Fitting a nanobody to a loop-rich site on a bacterial kinase

A site built largely from loops asks a binder to pair with exposed backbone, cover scattered greasy side chains and accommodate the charges between them. This one, which also takes in some strand residues, lay on a serine/threonine protein kinase from Mycobacteriales, possibly a single domain of it. All structures and changes in binding described here were predicted, not measured.

Target sequence: MPSPSAVPPPPDTDHHIPADADRQGFLSYPGARCNYTNPAVVIARTADSALVICETGVGRFYYRGVGLQNGLSVEIDDPVQSGASFIATNNGVQYSVSPRALLITQGSSVLSNEPMLEYWSG

Starting nanobody: QVQLQESGGGLVQAGGSLRLSCAVSGSTSLVIVTGWYRQAPGKQREFVASISSLGYTAYRDSVKGRFTISRDNAKNTVYLQMNSLKPEDTAVYYCNAYSRRSPTSLDVDDYWGQGTQVTVSS

Folding the sequences together gives this model.
Amino acid sequence: MPSPSAVPPPPDTDHHIPADADRQGFLSYPGARCNYTNPAVVIARTADSALVICETGVGRFYYRGVGLQNGLSVEIDDPVQSGASFIATNNGVQYSVSPRALLITQGSSVLSNEPMLEYWSG
Amino acid sequence: QVQLQESGGGLVQAGGSLRLSCAVSGSTSLVIVTGWYRQAPGKQREFVASISSLGYTAYRDSVKGRFTISRDNAKNTVYLQMNSLKPEDTAVYYCNAYSRRSPTSLDVDDYWGQGTQVTVSS
């Protein structure tokens, strides 16, 4: 009998906020928290990254993410929502956030493809 | 509804080690992140280390490699092992915990211990 597919299961994406997060993001990763009192609309973690998509009081989105090994962070204004994904672009580098992965690309090059371990959307 | 009791502070020579303990009691099943902050005289309280209920850790950059946070679930106790101590580590160390109001709440409450003095002599 053939074995079941080796496709990893999707992360839990509904009503299960990551265990170490609140409305604004991860409690212990300042680079993956929303600024001011802005709420997160996405809170997600991969093996290498923690990130949020935040919404301002005027309805604009921004992305904040941090590398869990190196502590380097980025803030990117105005990611574009496309279906279940948000796409944030910084200096030609595209951060594509979906329930399944954080995909980082530059042009046609895949710089990182990081499966989601946790994903929550509001 | 959560009580925190620190212990293990004291006077130690530079290069020495201390282990801080934080005993957590009360409604411990709702605690999602426990950690340590410190405050030196005249300075703002600063993050040191944290551990989530799932075991995710985070550290301030200046203590990475020297400090280790861990948890003993059977004792509801979180430890901060501090090695290679430096005079700039001198501070009052506070245990902190974040607790949810219910298992699925986005809201957290924070709790603080009374602090334990760590003094590192040159």
């Amino acid at each position: 009998m053939p074995s079941p597919s080796a496709v990893p299961p999707p992360p839990d994406t509904d009503h299960h906020i990551p265990a170490d997060a609140d409305r604004q993001g991860f409690l212990s990763y300042p680079g993956a928290r929303c600024n001011y009192t802005n709420p997160a609309v996405v809170i997600a973690r991969t093996a290498d990254s923690a990130l949020v998509i935040c919404e301002t009081g005027v309805g604009r989105f921004y992305y904040r993410g941090v590398g869990l090994q190196n502590g380097l962070s980025v803030e990117i204004d105005d990611p574009v929502q496309s279906g279940a994904s948000f796409i944030a672009t910084n200096n030609g580098v595209q951060y594509s956030v979906s329930p399944r992965a954080l995909l980082i690309t530059q042009g046609s090059s895949v710089l990182s493809n990081e499966p989601m371990l946790e994903y929550w959307s509001g | 509804q959560v009580q925190l009791q620190e212990s293990g502070g004291g006077l130690v020579q530079a290069g020495g080690s201390l282990r801080l303990s934080c005993a957590v009691s009360g409604s411990t099943s709702l605690v999602i992140v426990t950690g340590w902050y410190r405050q030196a005289p005249g300075k703002q309280r600063e993050f040191v280390a944290s551990i989530s209920s799932l075991g995710y850790t985070a550290y301030r950059d200046s203590v990475k490699g020297r400090f280790t946070i861990s948890r003993d679930n059977a004792k509801n106790t979180v430890y901060l092992q501090m090695n290679s101590l430096k005079p700039e580590d001198t501070a009052v160390y506070y245990c902190n915990a974040y607790s949810r109001r219910s298992p699925t709440s986005l809201d957290v409450d924070d709790y603080w211990g009374q602090g334990t003095q760590v003094t590192v002599s040159s």

Residues are numbered sequentially along each chain, without an antibody numbering scheme.

Round 1 combined V33L in CDR1 with S53T in CDR2. The binder's V33 had rested against target D20 and L27, while S53 only grazed target A19. With both substitutions, the binder was expected to bind more tightly, and they were carried forward. L33 and T53 kept the same partners. Elsewhere, binder F47 gained contact with target S28 and binder Y56 with target E118, while binder I32 left target L27. The longer leucine may have seated the interface better, but neither substitution was tested alone.

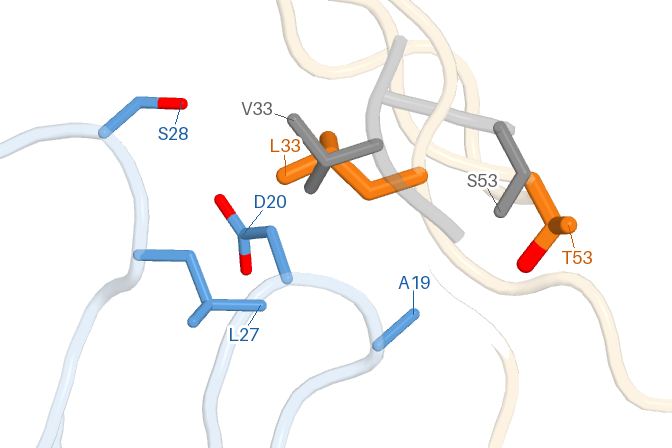
V33L and S53T near target A19, D20, L27 and S28, with old side chains gray, new ones orange and target residues blue. In every panel, a dashed line is a polar contact in that particular model; the text goes by what most predictions agree on, which may be fewer bonds.

Round 2 tried L33N, replacing the leucine that lay against target D20 and L27. The predicted outcome for engagement of the target was a large loss, and no reliable binding arrangement emerged. Asparagine resembles leucine in size, but its polar amide was probably a poor partner for the hydrocarbon of L27.

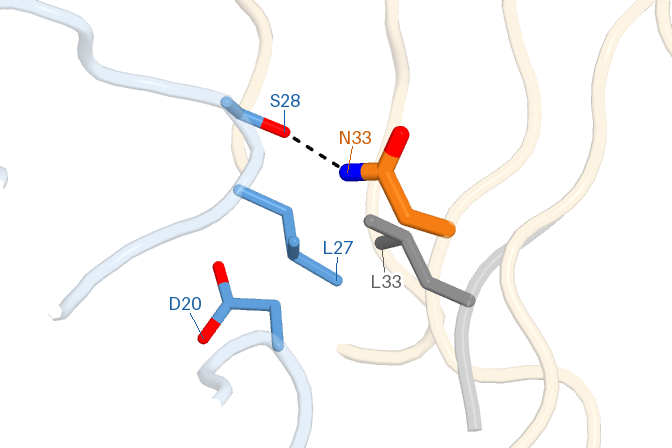
L33N with target D20, L27 and S28.

Round 3 made S52K in CDR2, where the serine sat against target D20. The variant's modelled grip loosened sharply, and it could not be placed with confidence. Lysine beside aspartate offers a salt bridge in principle, but the long side chain may have had no room.

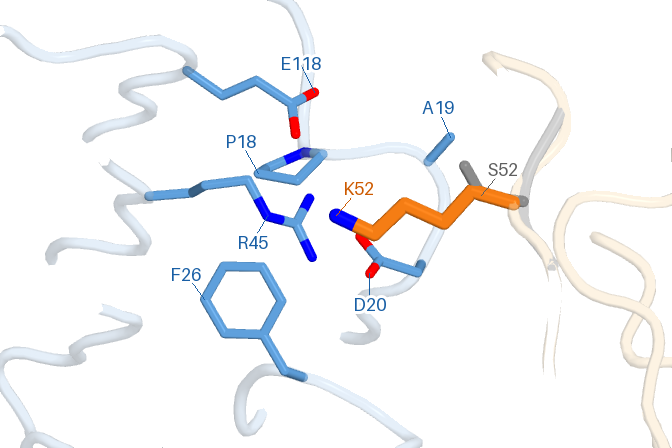
S52K laid onto the earlier design's pose, near target A19, D20, R45 and E118.

Round 4 paired L33V with S52Q. Both old residues touched target D20, and L33 also met target L27. In the prediction, the variant seemed to bind far less strongly than the best design so far, with no dependable pose. Valine had been accommodated in the starting design, so crowding by glutamine was a reasonable suspicion, though the two effects were not separated.

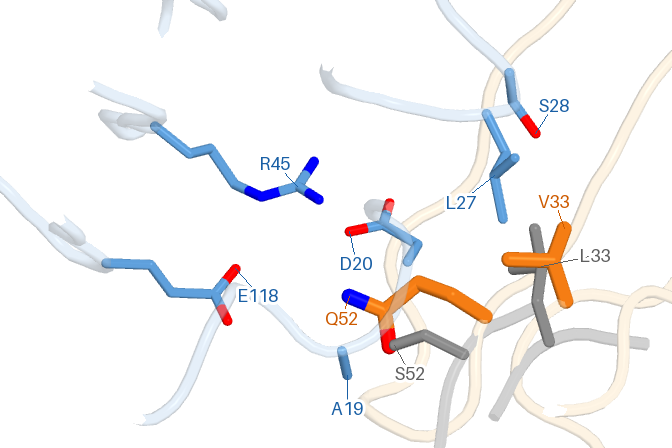
L33V and S52Q near target A19, D20, L27 and S28.

Round 5 introduced S50D at a CDR2 serine that hydrogen-bonded to target S28. The variant was dropped, with much worse predicted binding and no convincing placement. Aspartate cannot ordinarily donate a hydrogen bond as serine can, and burying its charge may have been costly.

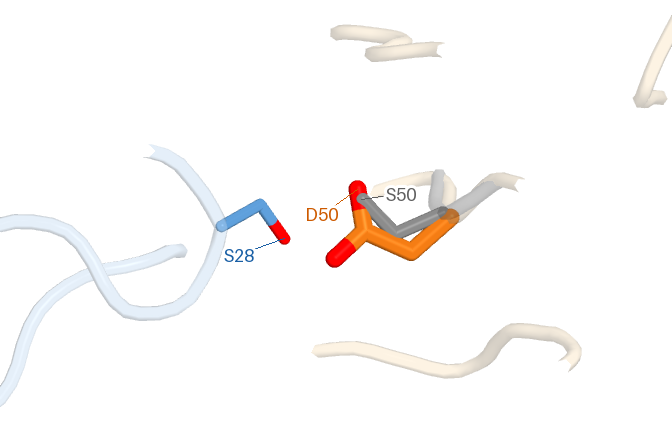
S50D laid onto the earlier design's pose, beside target S28.

Round 6 combined Y98F and D107Y in CDR3. Y98 had leaned on target L27, and D107 formed a salt bridge with target R23. With this pair, the binder was expected to bind far less tightly, and its position became uncertain. Losing the charge opposite R23 was a plausible cause, but the missing hydroxyl at position 98 could also have mattered.

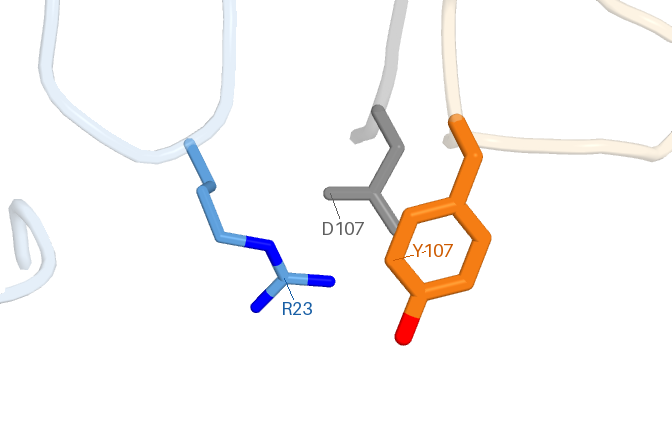
D107Y laid onto the earlier design's pose, beside target R23.

Round 7 joined I32V in CDR1 to L106Q in CDR3. I32 touched target A19, while L106 nestled against target I17, R23 and W120 and shared a backbone hydrogen bond with R23. The computed outcome was a heavy loss, without a trustworthy pose. Glutamine probably suited that greasy patch poorly, although the shorter valine may have shared the blame.

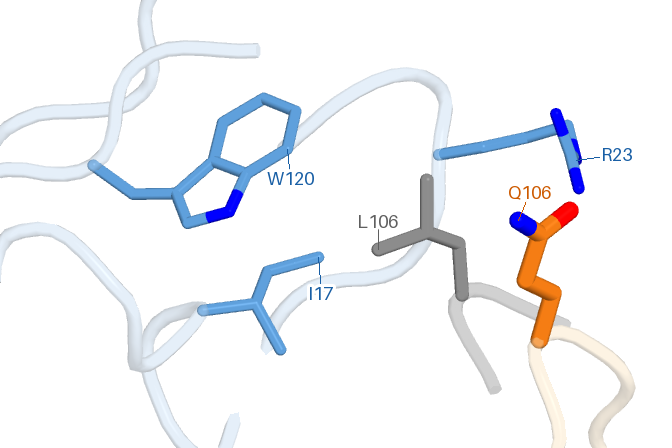
L106Q laid onto the earlier design's pose, with target I17, R23 and W120.

Round 8 tested R100Q in CDR3, where the arginine hydrogen-bonded to the backbone of target P18 and A21. The predicted grip slackened greatly, leaving no well-defined complex. Glutamine can also donate hydrogen bonds, but it presumably lacked the reach and the broad, charged tip needed to span those carbonyls.

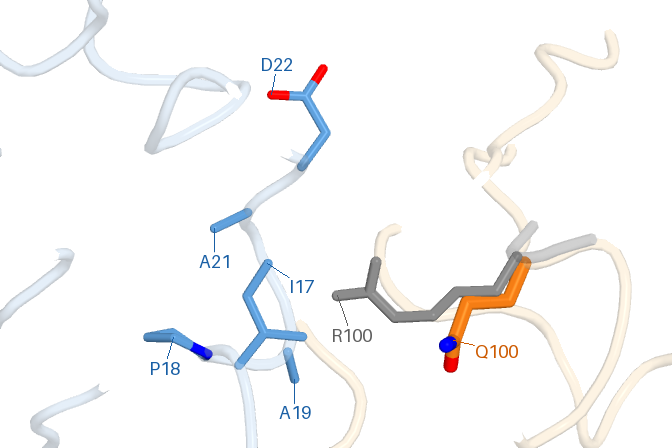
R100Q laid onto the earlier design's pose, along target I17, P18, A19, A21 and D22.

Round 9 made R100V and L106Y together, replacing the arginine on the target's loop backbone and the leucine against target I17, R23 and W120. The modelled variant appeared to bind far less strongly than the best design so far, and it took a different pose. V100 just brushed target L103. Y106 lay against target I87, Q94, S96 and L103, with hydrogen bonds to Q94 and, through backbone, to target S85. These contacts belonged to another surface and evidently did not compensate for leaving the original one.

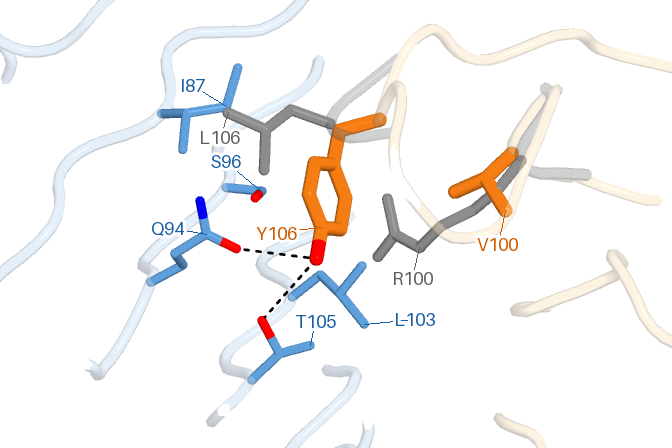
L106Y and R100V near target I87, Q94, S96 and L103, with the earlier binder overlaid on the variant's pose.

Round 10 paired I32R with S50G. I32 had contacted target A19, and S50 hydrogen-bonded to target S28. This variant was set aside, since it was predicted to bind much worse and had no credible pose. Arginine put bulk and charge beside a small nonpolar residue, while glycine removed a hydroxyl, and either could have been responsible.

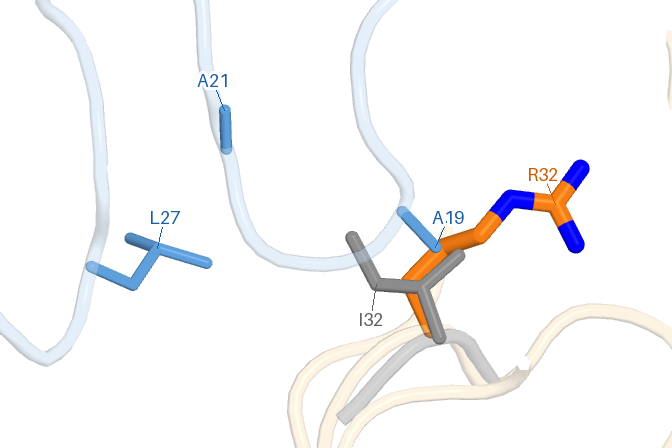
I32R laid onto the earlier design's pose, near target A19, A21 and L27.

Round 11 tried V108K in CDR3, where the valine sat against target D22 and L27. With lysine, the binder was expected to bind much less tightly, and no placement was reliable. Despite the nearby acid, the position probably served as a compact nonpolar contact.

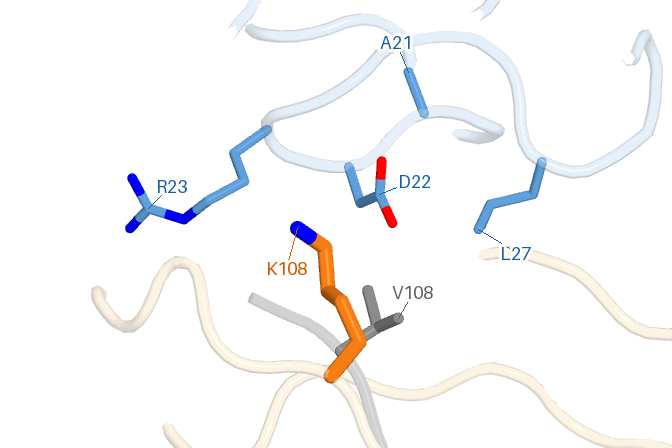
V108K laid onto the earlier design's pose, with target A21, D22, R23 and L27.

Round 12 made Y98W at the tyrosine resting on target L27. The predicted result for engagement was a large loss. Tryptophan still touched L27, but the pose shifted and binder F47 lost contact with target S28. The larger ring may have pushed the nanobody out of its seat.

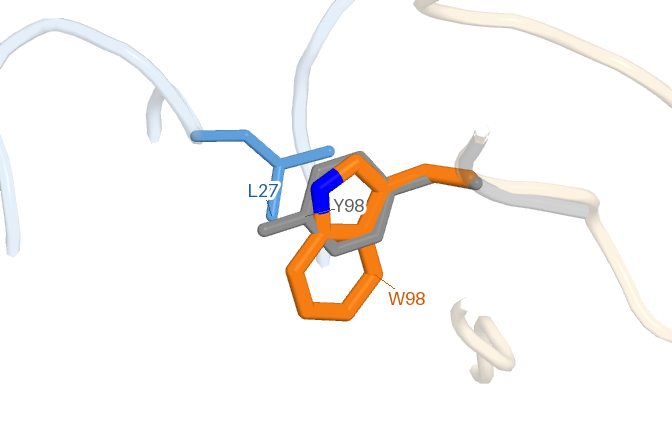
Y98W beside target L27.

Round 13 tested T28S in the binder's CDR1, at a threonine with no persistent target contact. The modelled grip neither tightened nor loosened appreciably, and the substitution was not kept. Serine made no steady contact either, which probably explained the tolerance. Binder Y56 lost its contact with target E118 at no evident cost.

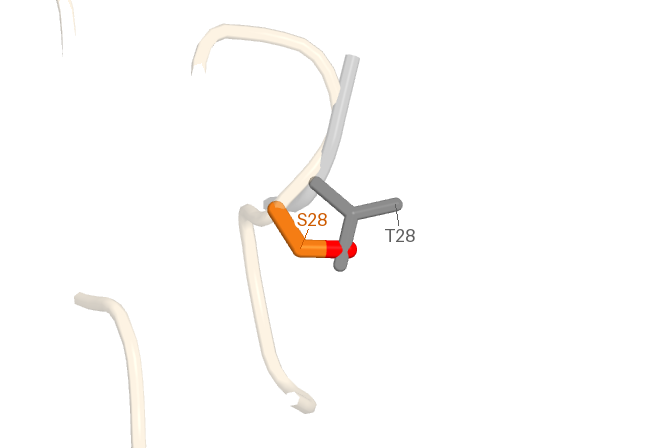
The binder's T28S, with no target residue close enough to be drawn.

Round 14 exchanged the leucine against target D20 and L27 for its isomer, through L33I. By prediction, the variant seemed to bind far less strongly than the best design so far. Isoleucine kept both partners, but binder F47 and Y56 lost target S28 and E118, and binder I32 returned to target L27. This echoed the starting design with valine, suggesting that side chains branched next to the backbone fitted less well here than leucine.

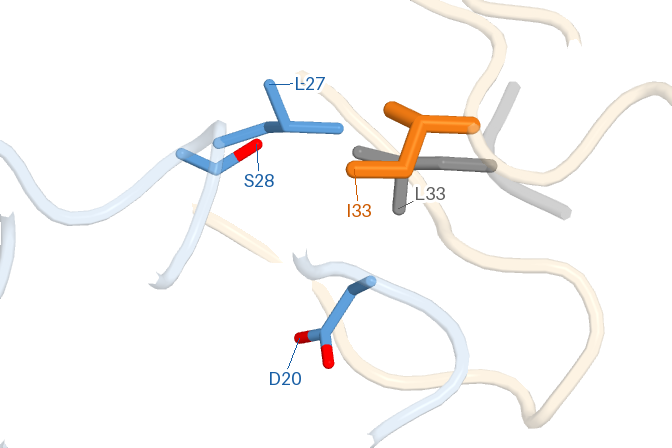
L33I with target D20, L27 and S28.

Round 15 made L54V in CDR2, where the leucine only skimmed target A19 and E118. The variant was a keeper, predicted to bind the target better. Valine had no lasting target contact, so the contacts did not explain the gain.

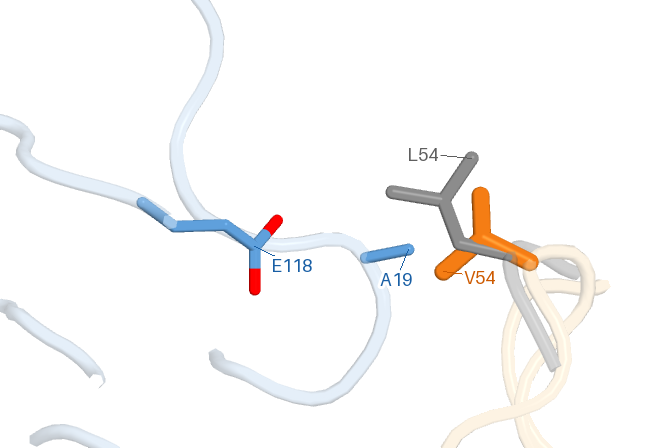
L54V near target A19 and E118.

The best design overall carried V33L, S53T and L54V. It was predicted to bind far better than the starting nanobody, with moderate confidence in the modelled interface.

Final nanobody: QVQLQESGGGLVQAGGSLRLSCAVSGSTSLVILTGWYRQAPGKQREFVASISTVGYTAYRDSVKGRFTISRDNAKNTVYLQMNSLKPEDTAVYYCNAYSRRSPTSLDVDDYWGQGTQVTVSS

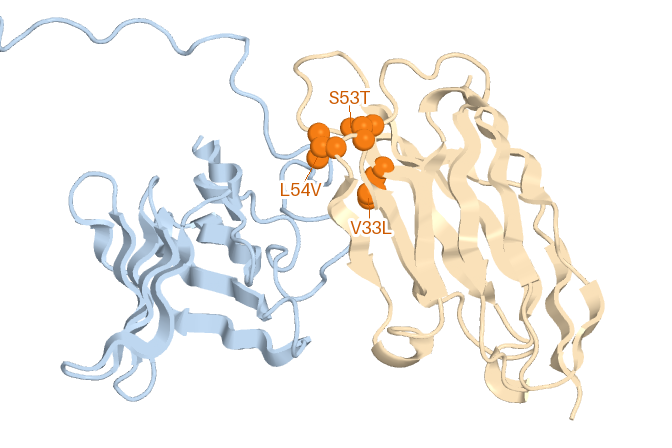
The whole final complex, with the target pale blue, the binder pale orange and side chains that differ from the start as orange spheres.

The predictions favored a closely fitted nonpolar cover for target L27, supplied by binder L33, Y98 and V108. Shape mattered as well as greasiness, with leucine preferred to isoleucine or asparagine at 33, and tyrosine to tryptophan at 98. They also favored arginine at binder position 100 for the target's loop backbone, a small hydroxyl at 50 for target S28, and a small residue at 52 beside target D20. Binder L106 on target I17, R23 and W120, D107 opposite R23, and I32 on target A19 looked worth preserving, though each was changed only alongside another residue. Binder T57 and A58 on target Y29, F47 on target S28 and Y56 on target R45 rounded out the interface but went untested.

The changes to avoid, on these predictions, were added bulk in snug positions, polar groups on nonpolar contacts, and lysines at 52 or 108, however inviting the neighboring acids looked. The binder's periphery was more forgiving, tolerating serine at 28 and favoring the smaller valine at 54.